A cysteine sets this site apart. It lies in the loop that, in protein tyrosine phosphatases, usually carries the catalytic cysteine, and in this protein arginines and a tyrosine sit close by it. The target is a predicted phosphohydrolase of that superfamily (DUF442 family, from Alteromonadales), and the binder is a 72-residue minibinder. The structures, and every gain or loss reported for them, came out of a computational model; none of it was observed in an experiment.

Target sequence: MKKQFLRLFTTITFLFMTTSTQAMTSEVNLTHIKNFRHITSLLSSSGMPSASEFKLIQNKGYRHIINLIPGDFNKENHDIRALNMSFDQIPVDWENPTLADFQKFVVLMNNYKQAPVLVHCRLNYRASAFAYLYQITQLGISHESAQKNMLTVWQPEGTWLKYINMVRKHYQNIL

Starting binder sequence: MKQVYALAGALDVFYHLKDNNLIDNSTDKDFRIMRKAYEELIEAGPFEEYDDETKRDYLFFLEVARRRGEKL

The predicted pose of the binder on its target:
Amino acid sequence: MKKQFLRLFTTITFLFMTTSTQAMTSEVNLTHIKNFRHITSLLSSSGMPSASEFKLIQNKGYRHIINLIPGDFNKENHDIRALNMSFDQIPVDWENPTLADFQKFVVLMNNYKQAPVLVHCRLNYRASAFAYLYQITQLGISHESAQKNMLTVWQPEGTWLKYINMVRKHYQNIL
Amino acid sequence: MKQVYALAGALDVFYHLKDNNLIDNSTDKDFRIMRKAYEELIEAGPFEEYDDETKRDYLFFLEVARRRGEKL
Repeated sequence: MKKQFLRLFTTITFLFMTTSTQAMTSEVNLTHIKNFRHITSLLSSSGMPSASEFKLIQNKGYRHIINLIPGDFNKENHDIRALNMSFDQIPVDWENPTLADFQKFVVLMNNYKQAPVLVHCRLNYRASAFAYLYQITQLGISHESAQKNMLTVWQPEGTWLKYINMVRKHYQNIL
Repeated sequence: MKQVYALAGALDVFYHLKDNNLIDNSTDKDFRIMRKAYEELIEAGPFEEYDDETKRDYLFFLEVARRRGEKL
């Protein structure tokens, strides 16, 4: 009776330790995507993921990648499509973001309502600003709530603060 | 270290020049963007305090300036 009880206690302890290890490993992998932020059930924003991190994103149920970086991303496009996800690029000039840039993002989000979207740039500065604008202008979320994730990444200033205010004013003028 | 927001634009220039083998053919606009990031980096703190990625970016900006015959 004592030997069977000791074997059962040892088995339970081993199973508990194994479960804890797997949970910690999953959480660490998620936190290593550059400046990753979960925005809504259907939208996250990040800096530039690695090739292996796009596979993790796909495994988490994401179906759509929107890249806000100017330039040639044919390799990323190929890799993402090989993972059975969509790839779209909106080349948002850091020094000159436009209303049309955000309007293209809104169109893509309207096309992709059935599965989660990751929007990314290099540092999550552009992407978090677009996620903020989407929440306010399209989802009717308050400024106070919408800014929380963006402000954990950066505080927009100068050109980007003016841009954000211009986009907000545009959608307010549709009153 | 204080965040350097000009790096967001300068990283776009960095990868454009590097990935297309254009380091000898940077435009005046490319250099202006990189110079702005360099100036904000030196105001944010000394090179020894930069992380490895930021040190790489700083050294790349200096190399572009050298190839253009510019001083930062």

The cysteine is target Cys121, followed by target Arg122, Leu123, Asn124, Tyr125 and Arg126. Around this stretch lie target Trp94, the acidic pair Asp93 and Glu95, and a segment running from Trp154 to Trp160. In the starting model, helix 1 of the binder covered the arginines: binder Asp12 formed salt bridges with target Arg122 and Arg126, while binder Leu11 lay against Arg122 and Leu123. Binder Ala8 rested on target Trp94 and Tyr125. Binder Tyr5, in the loop before the helix, touched target Tyr125, Trp154 and Glu157. At the edges, binder Arg32 paired with target Glu95, and binder Glu53 with target Lys34.

## Trial 1: position 29

The first substitution was arginine in place of Lys29, in helix 2 of the binder. The modelled interface improved by a large margin, and Arg29 was carried forward.

Lys29 had come near target Asp93 and Glu95 without pairing with either. Arg29 formed salt bridges with both. Both side chains are positively charged, so the likely advantage was arginine's broader charged group, which can engage two acids at once. Binder Tyr5 also gained contact with target Gln155.

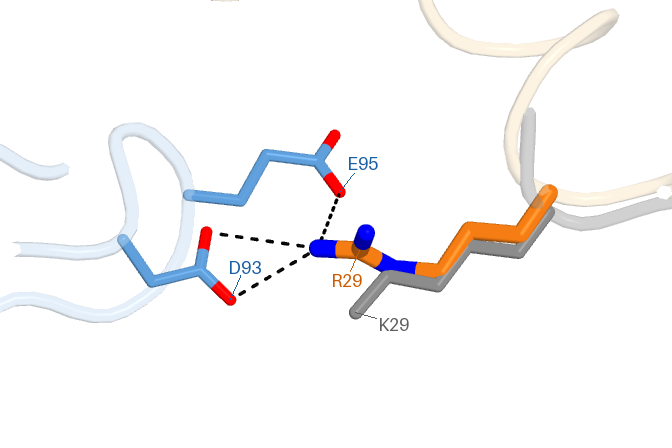
Arginine in place of Lys29, with target Asp93 and Glu95; the old side chain is gray, the new one orange and the target's residues blue. Dashes in these pictures mark polar contacts in a single prediction; the text follows the consensus of the predictions, so the two can differ.

## Trial 2: position 12

Phenylalanine in place of Asp12, in helix 1, was tried next. It caused the modelled interface to deteriorate sharply, so Asp12 stayed.

Asp12 held salt bridges with target Arg122 and Arg126. The model gave no trustworthy placement for Phe12, so its new contacts cannot be read. An uncharged ring could not have replaced those ionic pairs, which probably accounts for at least part of the loss.

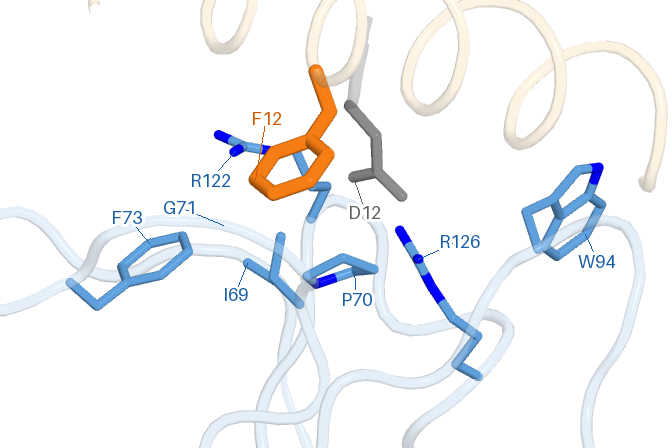
Phenylalanine in place of Asp12, laid onto the earlier design's pose, with target Arg122, Arg126, Trp94 and Pro70 among the residues drawn.

## Trial 3: position 11

The substitution was glutamate in place of Leu11, one helix 1 position earlier. Again there was a large deterioration in the modelled interface, and the running best did not change.

Leu11 had rested on target Arg122 and Leu123; Glu11 kept only marginal contact with them. A charged group is a poor partner for the greasy side chain of Leu123, a plausible reason for the decline even with an arginine nearby. Binder Gln3 also lost its hydrogen bond to the backbone of target Val153, and binder Tyr5 its contacts with target Tyr125 and Gln155.

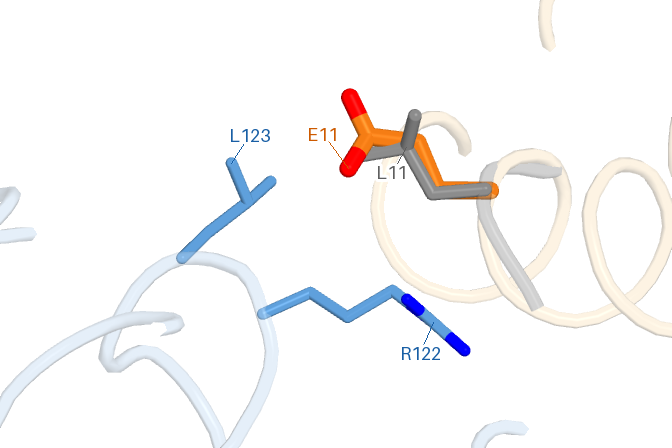
Glutamate in place of Leu11, with target Arg122 and Leu123.

## Trial 4: positions 7 and 12

Two helix 1 substitutions were made together: phenylalanine in place of Leu7 and glutamate in place of Asp12. The pair left the modelled interface far worse than the running best and was dropped.

Leu7 had only grazed target Leu123, whereas Asp12 held both arginine salt bridges. Neither new side chain was placed reliably. The contacts therefore do not explain the result, and the trial cannot say which substitution was responsible.

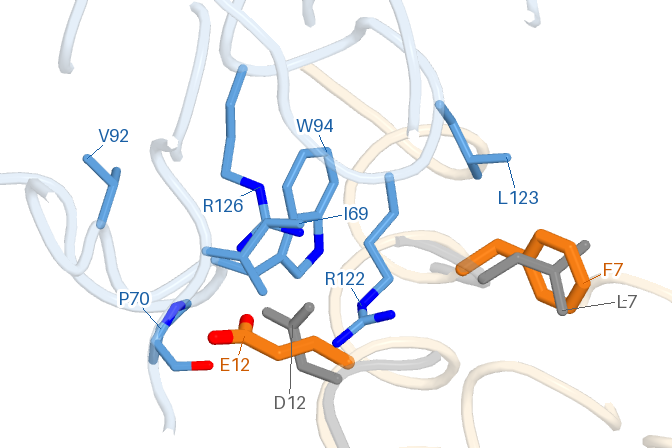
Phenylalanine in place of Leu7 and glutamate in place of Asp12, laid onto the earlier design's pose, with target Leu123, Arg122 and Arg126 among the residues drawn.

## Trial 5: positions 8 and 29

Isoleucine in place of Ala8, in helix 1, was combined with tyrosine in place of Arg29, in helix 2. The modelled interface deteriorated greatly, and both earlier residues were kept.

Ile8 retained the contacts with target Trp94 and Tyr125 and added Leu123. Tyr29, however, exchanged two salt bridges for a single hydrogen bond to target Asp93. The binder also shifted on the target: Arg32 lost its pairing with target Glu95, while binder Lys36 gained one. Losing the positive charge at position 29 may have contributed, but the two substitutions were not separated.

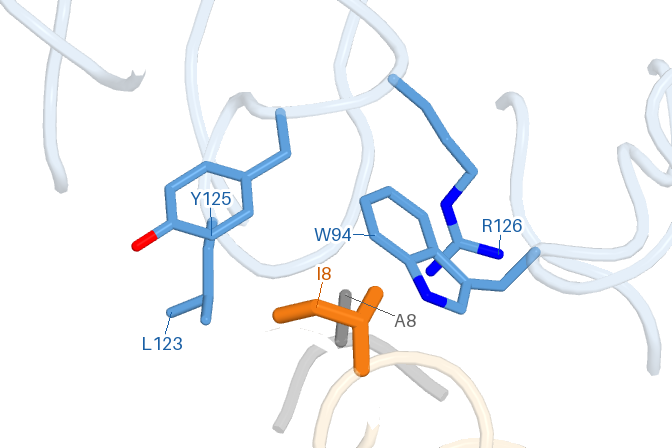
Isoleucine in place of Ala8, with target Trp94, Leu123, Tyr125 and Arg126.

## Trial 6: positions 11 and 12

Here isoleucine in place of Leu11 accompanied glutamate in place of Asp12. Compared with the running best, the modelled interface was much worse, and neither substitution was retained.

Leu11 had covered target Arg122 and Leu123, and Asp12 had paired with Arg122 and Arg126. Neither replacement had a dependable position in the model, so the contacts offer no explanation, and the blame cannot be divided between them.

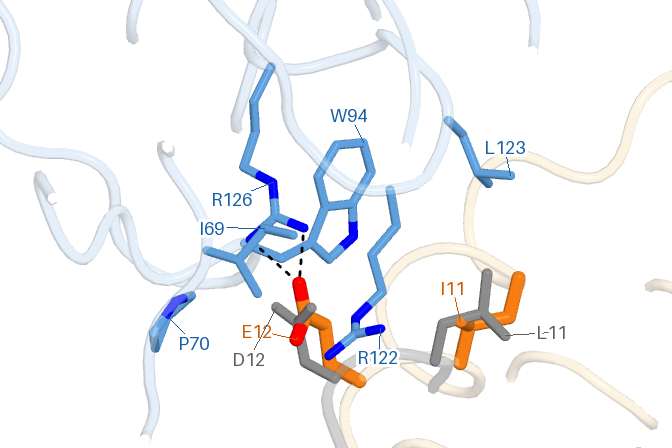
Isoleucine in place of Leu11 and glutamate in place of Asp12, with target Arg122, Leu123 and Arg126 among the residues drawn.

## Trial 7: position 53

Tyrosine in place of Glu53, in helix 3, was a single substitution at the edge of the interface. It brought a large deterioration in the modelled interface, and Glu53 remained.

Glu53 had formed a salt bridge with target Lys34; Tyr53 made no lasting contact with the target. Loss of the negative charge facing a lysine is the simplest likely reason. Elsewhere, binder Tyr5 swapped its hydrogen bond to the backbone of target Gln155 for one to the backbone of Glu157, and binder Leu7 settled against target Leu123.

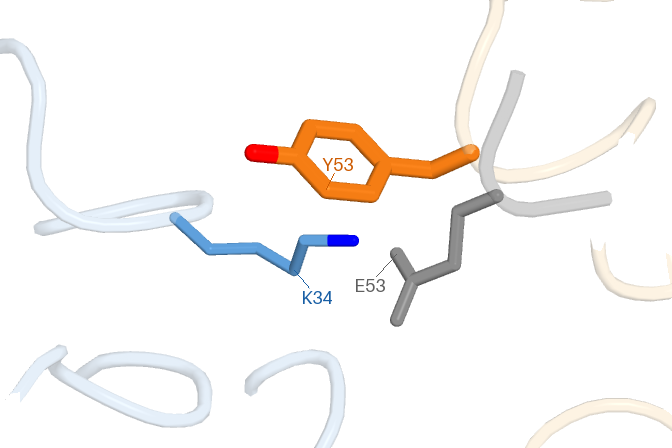
Tyrosine in place of Glu53, with target Lys34.

## Trial 8: position 8

Glutamate in place of Ala8, in helix 1, was tested alone. The modelled interface improved clearly, and Glu8 joined Arg29 in the running best.

Ala8 had touched only target Trp94 and Tyr125. Glu8 kept both and also reached Cys121, Arg122 and Arg126, forming a salt bridge with Arg126 and hydrogen bonds to the backbone of Arg122 and Leu123. An acidic side chain suits this arginine-bearing loop, which probably outweighed binder Tyr5's lost contact with target Gln155.

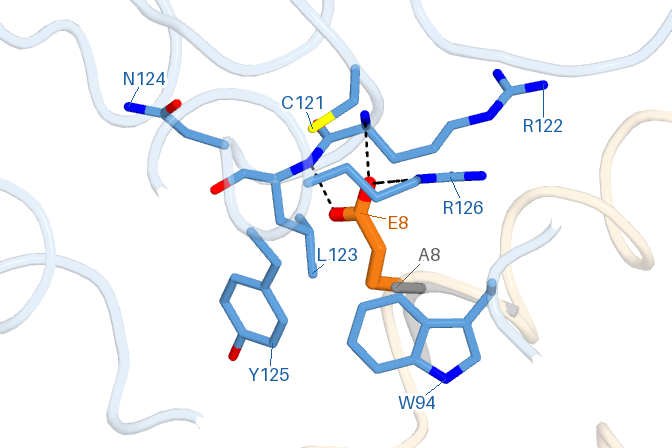
Glutamate in place of Ala8, with target Cys121, Arg122, Leu123, Tyr125 and Arg126 among the residues drawn.

## Trial 9: positions 7 and 53

Serine in place of Leu7, in helix 1, came together with methionine in place of Glu53, in helix 3. The result was a far worse modelled interface, and the running best stood.

Leu7 had rested on target Leu123; Ser7 touched Trp94 instead. Met53 lost the salt bridge with target Lys34. The binder shifted, and its Tyr5 lost contact with target Trp154 and Glu157, though Glu8 gained hydrogen bonds to the backbone of target Asn124 and Tyr125. Losing the charge opposite Lys34 may again have mattered, but the share due to Ser7 is unknown.

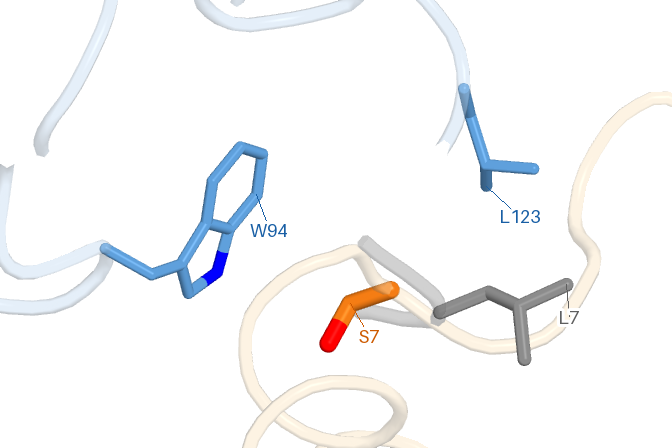
Serine in place of Leu7, with target Trp94 and Leu123.

## Trial 10: position 12

Glutamate in place of Asp12 was now tried by itself, with Glu8 present. The modelled interface deteriorated severely, so aspartate was kept.

Glu12 preserved the salt bridge with target Arg126 but lost the one with Arg122, and it lay against target Pro70. The charge was unchanged, so the extra length of glutamate is the likely problem. This was the isolated test that trials 4 and 6 lacked, although both of those had alanine at position 8.

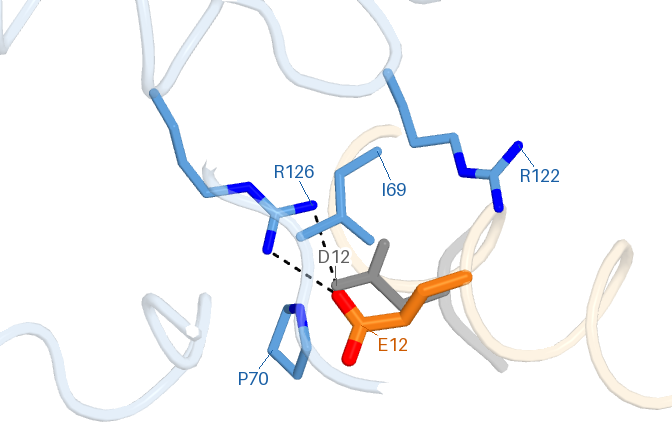
Glutamate in place of Asp12, with target Ile69, Pro70, Arg122 and Arg126.

## Trial 11: positions 30 and 57

Glutamate in place of Asp30, in helix 2, was paired with phenylalanine in place of Asp57, in helix 3. The modelled interface improved clearly, and both substitutions were carried forward.

Neither position touched the target steadily before or after. The changes appeared elsewhere: binder Gln3 gained a hydrogen bond to target Glu157, and binder Tyr5 gained contact with target Trp160 and a hydrogen bond to its backbone. How two distant substitutions led to this is not explained by the contacts, and their separate effects are unknown.

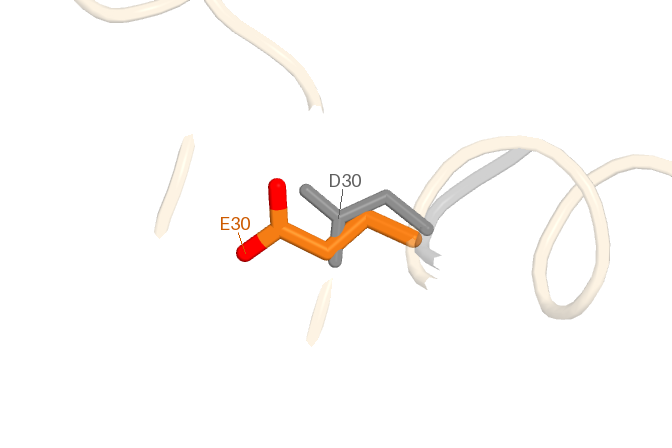
Glutamate in place of Asp30, with no target residue close enough to be drawn.

## Trial 12: position 7

Methionine in place of Leu7, in helix 1, followed. The modelled interface was essentially unchanged, and the running best kept its leucine.

Both side chains lay against target Leu123. Each is nonpolar and of similar size, which probably explains the even result. The backbone of binder Val4 gained a hydrogen bond to target Tyr125, with no visible benefit.

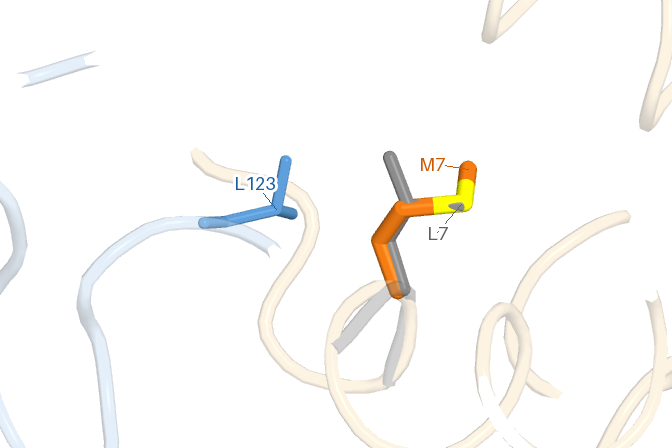
Methionine in place of Leu7, with target Leu123.

## Trial 13: positions 6 and 8

Isoleucine in place of Ala6 was combined with arginine in place of Glu8, both in helix 1. The modelled interface became far worse, and both substitutions were discarded.

Ala6 had only skimmed target Trp94, but Glu8 held the salt bridge with target Arg126 and the backbone hydrogen bonds of the cysteine loop. Neither new residue was placed with confidence. Positive charge beside target arginines is an unfavorable match and a plausible cause, though the part played by Ile6 was not isolated.

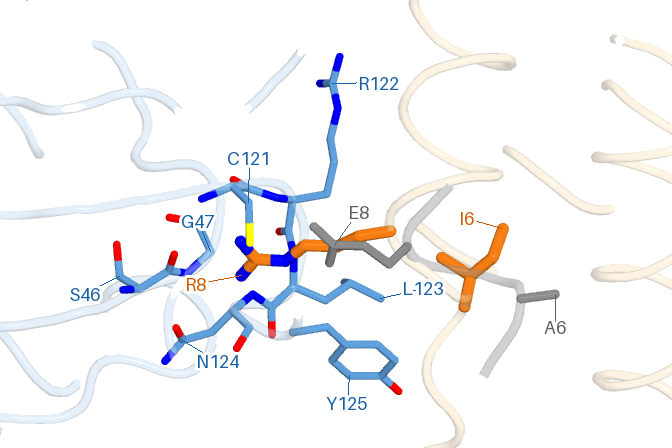
Isoleucine in place of Ala6 and arginine in place of Glu8, laid onto the earlier design's pose, with target Cys121, Arg122, Leu123 and Tyr125 among the residues drawn.

## Trial 14: positions 3 and 53

Arginine in place of Gln3, in the loop before helix 1, was joined by valine in place of Glu53, in helix 3. Together they made the modelled interface plainly worse, and the running best was retained.

Gln3 had contacted target Gln155 and hydrogen-bonded to its backbone and to target Glu157. Arg3 instead bonded to the backbone of target Thr152 and Val153, close to the like charge of target Arg37. Val53 gave up the salt bridge with target Lys34, and binder Tyr5 lost its contacts with target Trp160. Unfavorable charge changes at both sites may have contributed, in proportions the trial cannot settle.

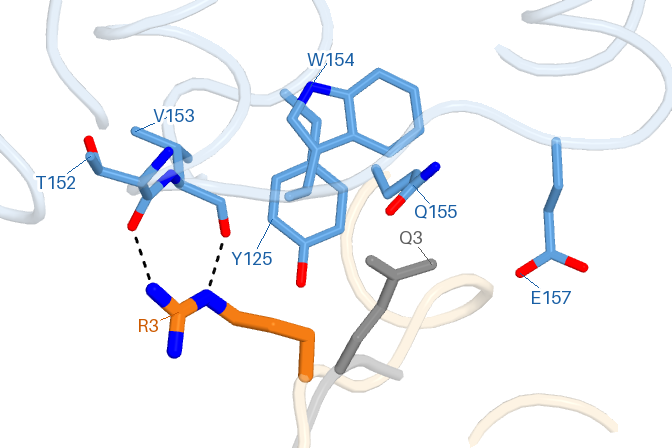
Arginine in place of Gln3, with target Thr152, Val153, Gln155 and Glu157 among the residues drawn.

## Trial 15: position 32

The substitution was asparagine in place of Arg32, in helix 2. It left the modelled interface about as good as before, and Arg32 stayed in the running best.

Arg32 had paired with target Glu95; Asn32 made no stable contact, and binder Arg29 lost its own salt bridge with Glu95. Since the prediction hardly moved, pairing with this exposed acid was probably worth little here.

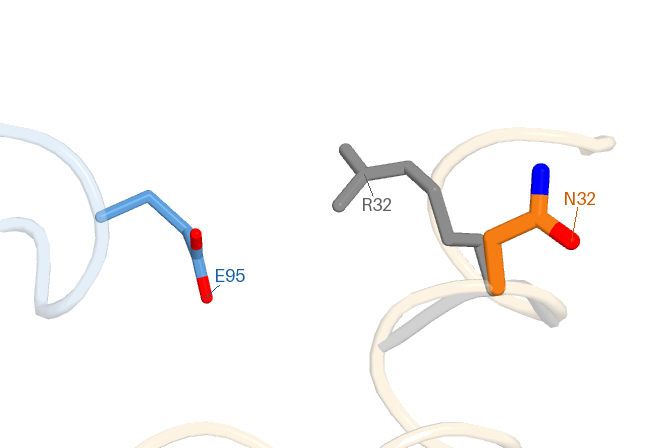
Asparagine in place of Arg32, with target Glu95.

## Trial 16: position 5

Phenylalanine in place of Tyr5, in the loop before helix 1, removed a single hydroxyl group. No real change in the modelled interface resulted, and tyrosine was kept.

Tyr5 had touched target Trp94, Trp154, Glu157 and Trp160, with hydrogen bonds to the backbone of Glu157 and Trp160. Phe5 kept all four contacts and lost both hydrogen bonds. The aromatic ring, rather than the hydroxyl, was probably the more important part.

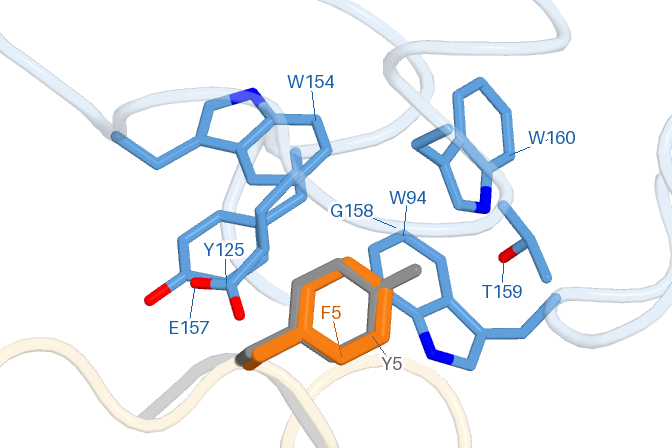
Phenylalanine in place of Tyr5, with target Trp94, Trp154, Glu157 and Trp160 among the residues drawn.

## Trial 17: position 12

Leucine in place of Asp12 returned to the middle of helix 1. The modelled interface deteriorated by a large margin, and Asp12 was kept.

The aspartate's salt bridges with target Arg122 and Arg126 had no counterpart, because leucine carries no charge; this is the likeliest reason for the decline. The model did not place Leu12 dependably, so any contacts of its own remain unknown.

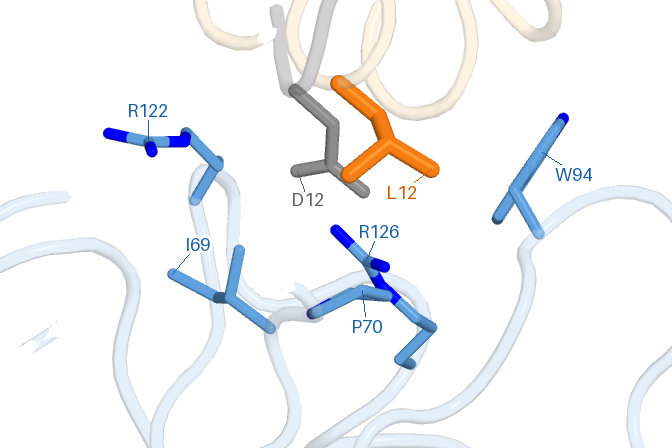
Leucine in place of Asp12, with target Arg122, Arg126, Trp94 and Pro70 among the residues drawn.

## The best design

The overall best was the running best from trial 11, which carried Arg29, Glu8, Glu30 and Phe57. Its modelled interface was far better than that of the starting design, and its pose was predicted with confidence.

Final binder sequence: MKQVYALEGALDVFYHLKDNNLIDNSTDREFRIMRKAYEELIEAGPFEEYDDETKRFYLFFLEVARRRGEKL

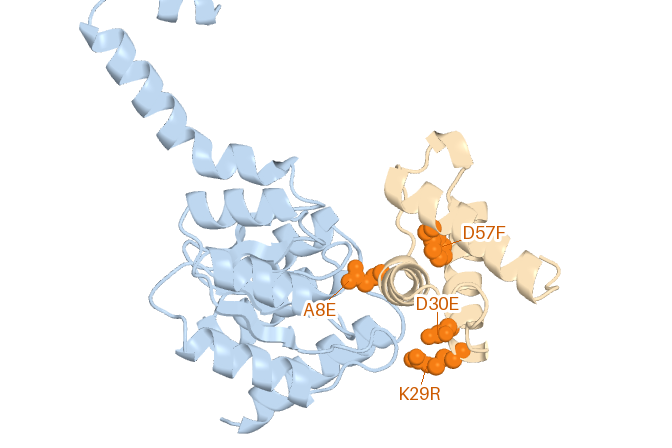
The whole final complex, with the target in pale blue, the binder in pale orange and the side chains that differ from the start as orange spheres.

## What this target wants from a binder

The predictions favored acidic side chains of the right length over the target's cysteine loop. Position 12 was the strictest: aspartate paired with target Arg122 and Arg126, while phenylalanine, leucine and even glutamate each cost a great deal on their own. At position 8, glutamate was better than alanine. Isoleucine and arginine did badly there, but only alongside other substitutions.

Between these acids, the predictions favored nonpolar side chains facing target Leu123. Position 11 called for leucine rather than glutamate, with isoleucine unresolved. Position 7 accepted leucine or methionine; phenylalanine and serine appeared only in failing pairs. Position 5 needed an aromatic ring among target Trp94, Trp154 and Trp160, and tyrosine and phenylalanine served equally.

At the edges, charge had to oppose charge, though not every pair counted equally. Arginine at position 29, facing target Asp93 and Glu95, was much better than lysine, whereas arginine at position 32 could become asparagine without loss. Glutamate at position 53 suited target Lys34, and tyrosine there was costly. Glutamine at position 3 was the safer choice, since arginine was tried only together with the loss of Glu53. The benefit of Glu30 and Phe57 belongs to the pair and remains unexplained.

Most to be avoided, on these predictions, are uncharged side chains at position 12, a longer acid in the same place and a charged residue at position 11.